Biochemist: The target is the ribosomal N-acetyltransferase YdaF from Pseudomonadota: MSAIVQKRIVLLPPDIIHAGRLFALIDQSRDTLRAWLPWVDATRSEEDSRQFLAGVAEGARNGSVCASWLIERDGELAGCIDIHGISKLHRSGFLGYWLADRFVGKGVMSEAAAQALDIGFGALELNRIVIVAGVENVRSRAVPKAWASSARACSARAASGRPLS

The starting minibinder is: MKEEYEEYILDLENFDILIIKEGNGYFGIWAFKLNGKIIIRQFSSDSNEPLVLKEDELDEEEKKIVKKKEEEAKKKFEEFIKKNQ

Structure prediction before any mutation:
Amino acid sequence: MSAIVQKRIVLLPPDIIHAGRLFALIDQSRDTLRAWLPWVDATRSEEDSRQFLAGVAEGARNGSVCASWLIERDGELAGCIDIHGISKLHRSGFLGYWLADRFVGKGVMSEAAAQALDIGFGALELNRIVIVAGVENVRSRAVPKAWASSARACSARAASGRPLS
Amino acid sequence: MKEEYEEYILDLENFDILIIKEGNGYFGIWAFKLNGKIIIRQFSSDSNEPLVLKEDELDEEEKKIVKKKEEEAKKKFEEFIKKNQ
């Protein structure tokens, strides 16, 4: 039997107990995240983060078109990752994510993505996942447009009740 | 400043590799279905060792198939790195 490798990266279920940690992470990273994620400046308090976590947790329990997780590295929150726009008919979805600045370039995103894809192709029974990633100069490339779309799409669907397609 | 975005599609029915730039390095992720199992492997431009995120229960024939596909994916990853350095 191979040695068991202890994971440095853990995908946490969305739970309102993490609201304070999540808000602090967003608030610390605001200057970098707002360039890519329009929702960042609408997250103004721990309560906003709590409502976000409550909404995605509710969706997960009800088999929503979004599956979302918090990324934790060695016990610290590092960002968020989700699979959104899930179509059971097409067995497809979109991967979205963001990382706080201090976690960029440390393999966090790659490992978190691999874990999310394992869930997406496994338990979610998807066959295709689309990933949208920013292409920048060599200095900065980390934050995908897809996470901004995911957060807005989940919020818009809940507010309007209108199907995405 | 306006940024360009690319879409990457990872499809279990077609062999492909997802390559992500993170900081100064690149990571490659690929997946395929084998006998009802989902095999996922990771490559990094900063490491000689692929990352295996979960243990797979593979028989000896399955191990050979996975190893062959890993070699193919690694070649694609390395070709990408050379072109984009």

All the structures and outcomes we discuss are computed predictions, not laboratory measurements.

Binder K54 packs against target D118 and forms a salt bridge with it. Does K54R push affinity up or down?

Structural biologist: Neither, by the prediction. Arginine keeps the positive charge and the salt bridge, which probably explains the tie. The starting design remains the incumbent, our best so far.

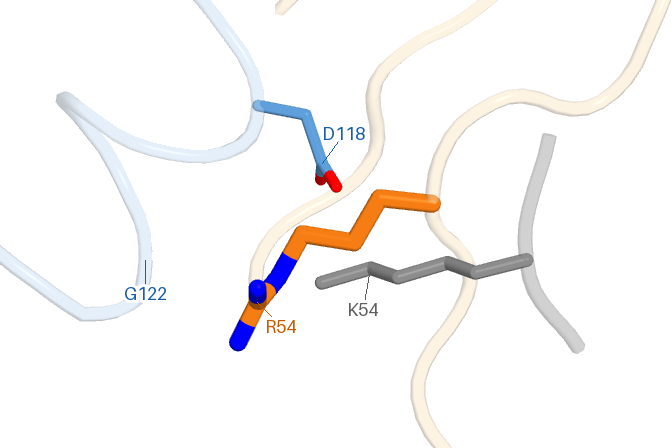
K54R beside target D118 and G122, with the old side chain gray, the new one orange and target residues blue. Only one of the repeated predictions is pictured each time, with dashes for its possible hydrogen bonds; only those that persist from model to model count as bonds in the text.

Biochemist: Binder D46 sits in a loop with no lasting target contact. What would you expect from D46E?

Structural biologist: Expect roughly unchanged binding. The longer acid finds no steady partner either, and the incumbent stays.

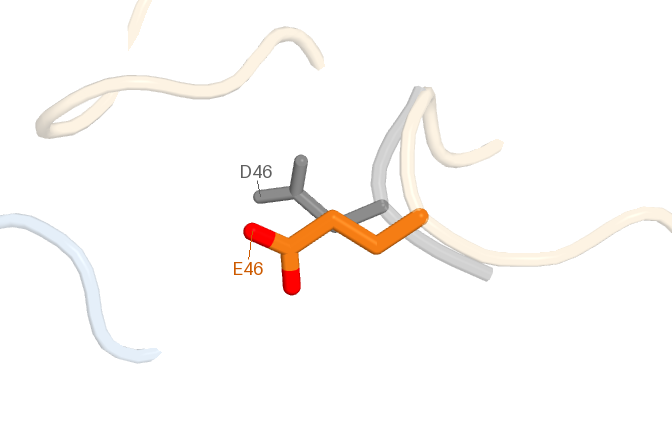
D46E, with no target residue near enough to draw.

Biochemist: E7, in the binder's first strand, lies against target V130 and V132. Does E7L leave binding intact?

Structural biologist: No, it impairs predicted binding, so we keep E7. Leucine might seem suited to two valines, but this variant cannot be placed reliably on the target, and the contacts don't explain why.

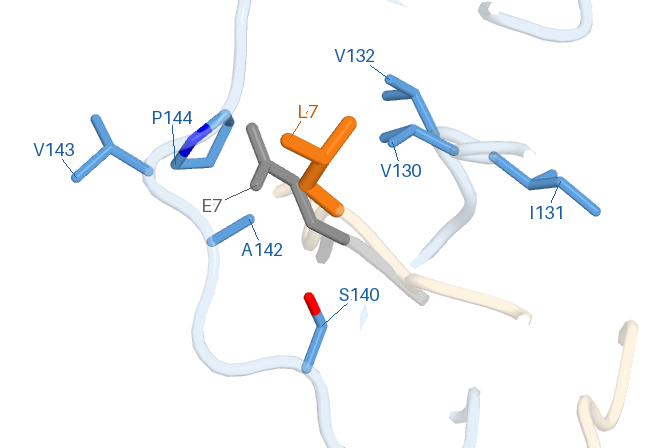
E7L near target V130, I131 and V132.

Biochemist: Binder E3 touches target W36 and E136, binder I9 touches target R128 and V130, binder N24 has no steady contact, and binder K54 pairs with target D118. Does E3K+I9T+N24E+K54R hold the target more firmly than the incumbent?

Structural biologist: Yes, more firmly as modelled, and it becomes the incumbent. K3 retains target W36, T9 retains target R128, R54 keeps the salt bridge, and E24 stays unengaged. Removing the repulsion between binder E3 and target E136 may help, but no single change can take credit.

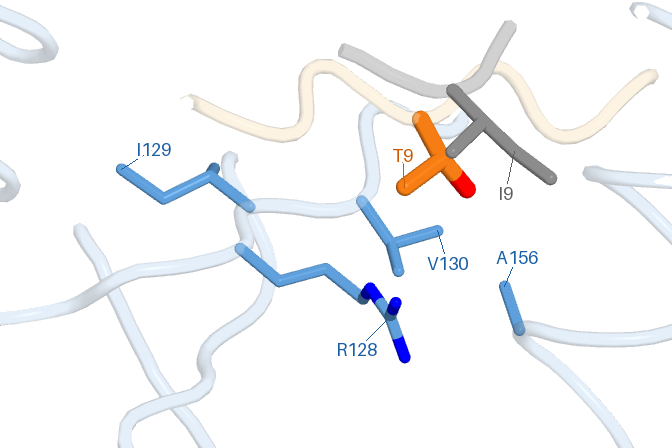
I9T near target R128, I129 and V130.

Biochemist: Binder E6 makes a backbone hydrogen bond with target A133 and touches V135. Binder E13 grazes target N127, and binder Q42 grazes target S110, E111 and A114. Should I worry that E6L+E13Q+Q42E might wreck binding?

Structural biologist: Binding is predicted to worsen, yes, and the incumbent stands. With no trustworthy bound arrangement, I can't trace the loss to any one change.

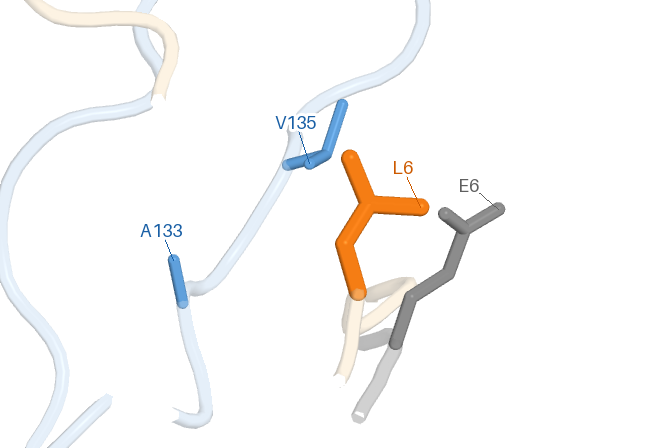
E6L beside target A133 and V135.

Biochemist: I29, in the binder's third strand, rests on A113, A114 and L117 of a target helix. Which way does I29F shift affinity?

Structural biologist: Upward, the prediction says, making this the incumbent. F29 keeps those contacts and reaches target S110, while binder I40 trades target D118 for F121. The small alanines plausibly leave room for a broad ring to cover more of the helix.

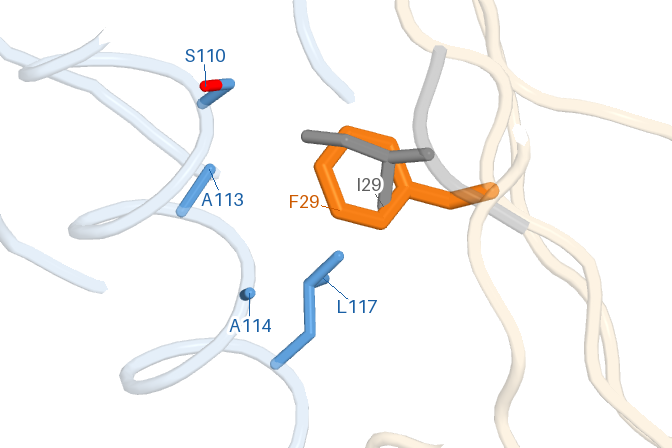
I29F against target S110, A113, A114 and L117.

Biochemist: Binder E6 still meets target A133 and V135. In your opinion, does E6L alone raise or lower affinity?

Structural biologist: Neither, in the model, so it isn't adopted here. Leucine keeps both contacts, and the backbone hydrogen bond needs no particular side chain. That casts suspicion on E13Q or Q42E in the earlier trio, though the background differs.

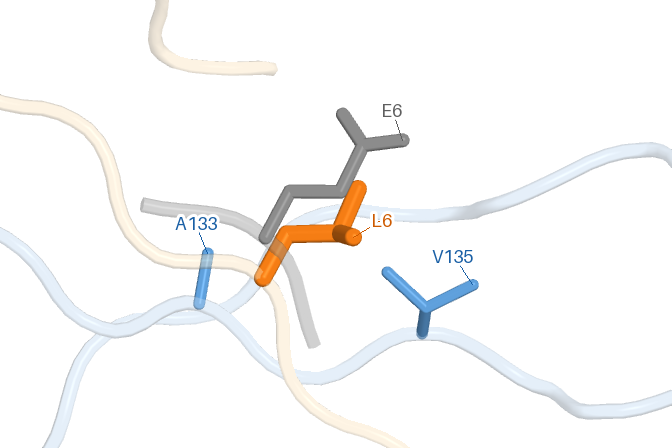
E6L with target A133 and V135.

Biochemist: I20, in the binder's second strand, touches target M109. What should I expect of I20L?

Structural biologist: Expect about the same binding, so the incumbent remains. Leucine touches target I131 instead, apparently exchanging one hydrophobic contact for a comparable one.

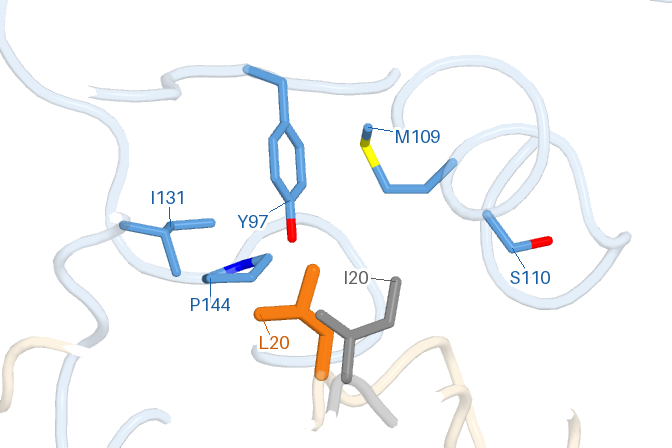
I20L among target Y97, M109 and I131.

Biochemist: The binder's loop residue L53 leans on target A114. Does binding survive L53V?

Structural biologist: Yes, and it is predicted to improve, giving a new incumbent. Valine still touches target A114. Binder F27 gains target M109, while binder E22 loses hydrogen bonds and binder F29 loses target S110. The shorter side chain may let the sheet settle differently, but these mixed shifts offer no clear explanation.

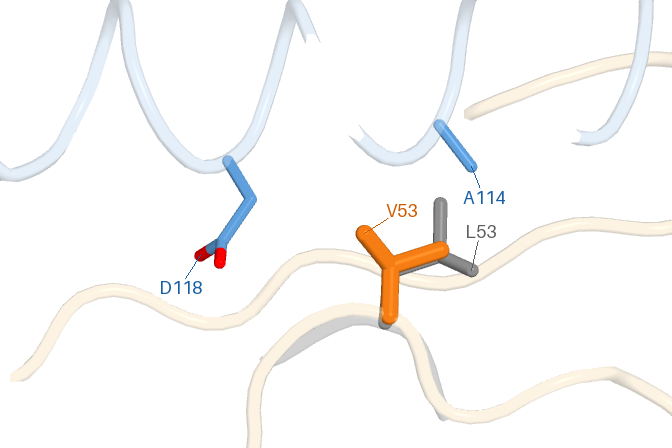
L53V near target A114 and D118.

Biochemist: Binder L10 nestles against target L117 and F121, with a backbone bond to I129. I'm curious whether L10F grips more firmly than the incumbent.

Structural biologist: No, less firmly by the prediction, so L10 stays. Phenylalanine keeps the same partners, and hydrogen bonds even appear elsewhere, so the contacts don't account for it. Perhaps the bulkier ring fits this spot less comfortably.

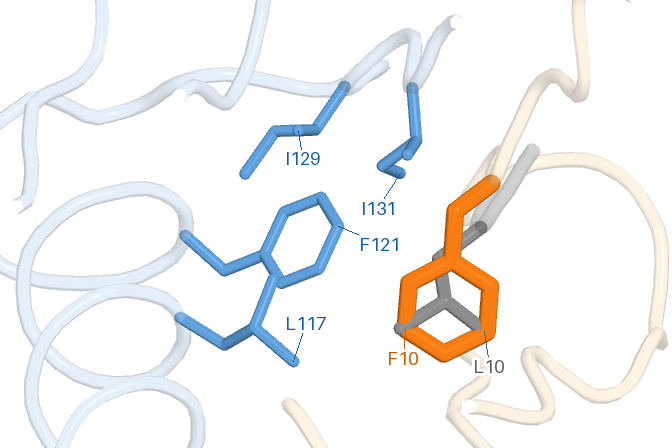
L10F among target L117, F121, I129 and I131.

Biochemist: Binder Y5 covers target W36, V132, A133 and G134, binder E6 meets target A133 and V135, and binder L18 touches target I131. I'm worried Y5E+E6L+L18M might ruin binding. Should I be?

Structural biologist: No, it is expected to enhance binding, and it becomes the incumbent. E5 retains only target V132, and L6 keeps that position's contacts. M18 spans target I129, V130 and I131, and binder I20 gains target Y97. Flexible methionine may follow the target strand better, though its effect isn't isolated.

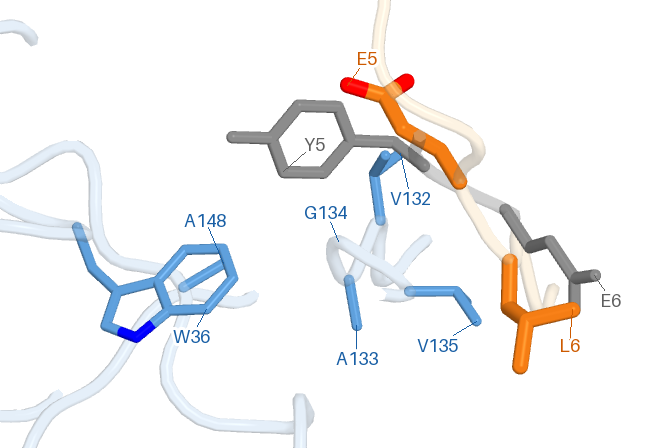
Y5E+E6L near target W36, V132, A133 and V135.

Biochemist: Binder L6 meets target A133 and V135, binder I20 touches target Y97 and I131, and binder I40 touches target F121. K83, in the binder's helix, has no steady contact. Predict how L6F+I20Y+I40N+K83D shifts affinity.

Structural biologist: Sharply downward in the prediction, so the incumbent holds. No dependable pose emerges. Larger rings could crowd the interface, and asparagine could spoil hydrophobic packing on target F121, but I can't separate these possibilities.

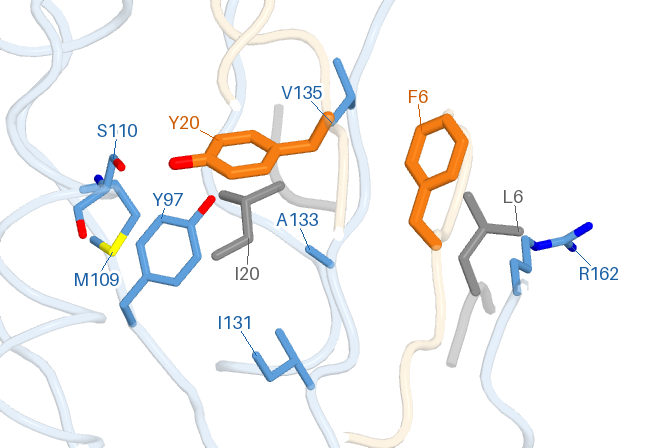
L6F+I20Y near target Y97, M109, I131 and V135.

Biochemist: Binder E22 touches target V104, G105 and M109, hydrogen bonding to the G105 backbone. Would you say E22D moves affinity up or down?

Structural biologist: Neither way, as computed, and the incumbent is unchanged. The shorter aspartate reaches only target G105 but preserves the hydrogen bond, which may be what matters here.

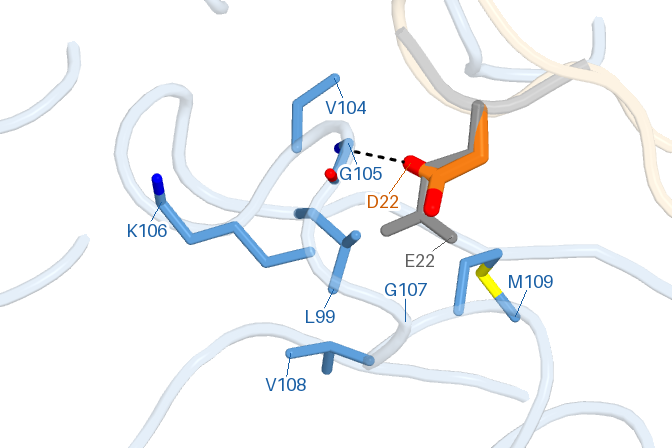
E22D beside target V104, G105, G107 and M109.

Biochemist: Binder L6, I20 and E22 have the contacts just described, and binder K74 has no lasting one. What do you expect from L6E+I20G+E22D+K74L?

Structural biologist: Expect weaker binding, so we keep the incumbent. E6 retains that position's contacts, D22 bonds to the backbone of target G105 and G107, and L74 stays unengaged. G20 loses target Y97 and I131. Glycine is my suspect, since it removes packing and can destabilize a strand, but that is inference.

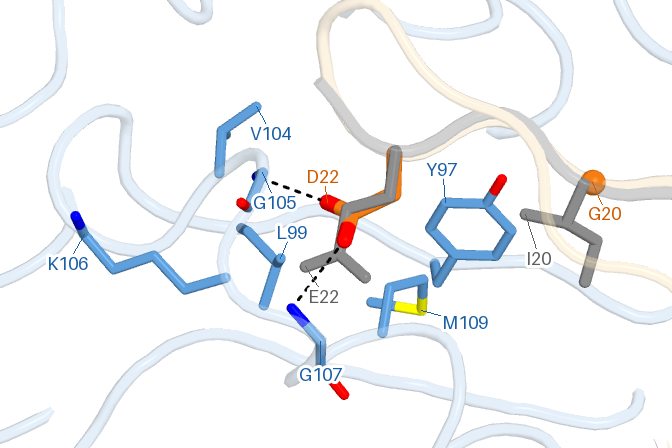
E22D+I20G near target Y97, G105, G107 and M109.

Biochemist: Binder E7 touches target V130 and V132, and binder I20 touches target Y97 and I131. Binder F29 covers target A113, A114 and L117, and binder I38 meets target F121. Does E7I+I20V+F29M+I38K leave binding intact?

Structural biologist: No, predicted binding is far worse, and the incumbent stays. I7 only brushes the target strand, V20 loses steady contact, and M29 gives up target A113. K38 still touches target F121 and bonds to its backbone. Thinner packing across both strand and helix probably contributes, but blame can't be apportioned.

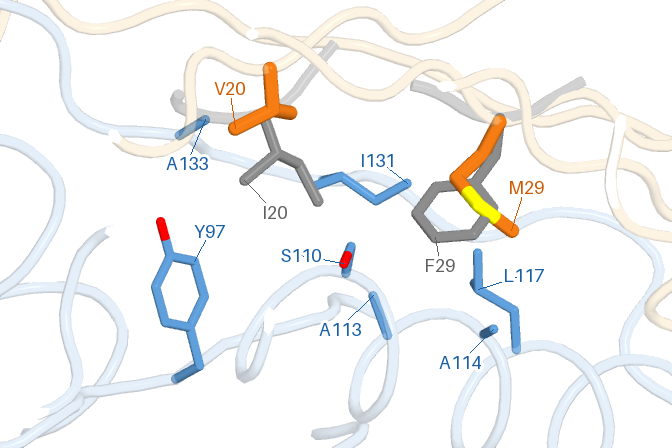
F29M+I20V near target Y97, A113, A114, L117 and I131.

Biochemist: Which design comes out best overall?

Structural biologist: The incumbent, carrying E3K+Y5E+E6L+I9T+L18M+N24E+I29F+L53V+K54R. It is predicted to bind far better than the start, with a confidently modelled interface.

Its sequence is: MKKEELEYTLDLENFDIMIIKEGEGYFGFWAFKLNGKIIIRQFSSDSNEPLVVREDELDEEEKKIVKKKEEEAKKKFEEFIKKNQ

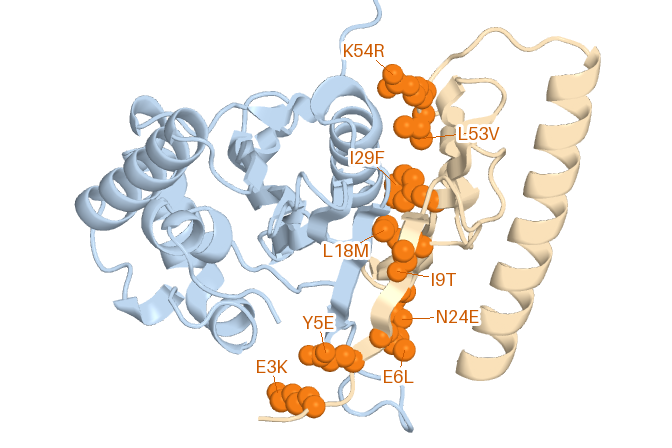
The final complex, with the target pale blue, the binder pale orange and side chains that differ from the start as orange spheres.

Biochemist: So what does this target want from a binder?

Structural biologist: The predictions favor strand pairing, with the backbones of binder residues 4, 6, 8, 10 and 12 bonding to target V135, A133, I131, I129 and N127, respectively. Along that stretch, position 6 accepts glutamate or leucine, while 7 prefers glutamate to leucine and 10 prefers leucine to phenylalanine.

They also favor a fitted hydrophobic face: phenylalanine at binder position 29 and valine at 53 against the target helix around A114, and isoleucine or leucine at binder position 20. The best design also sets M18 against target I129 to I131, and I38 and I40 against target F121. At the edges, either acid serves at binder position 22 beside target G105, and lysine or arginine at 54 opposite target D118.

The predictions argue against adding bulk or hydrophobicity indiscriminately. More tentatively, since these changes come only in groups, they discourage shrinking or enlarging binder residue 20 and placing polar side chains against target F121.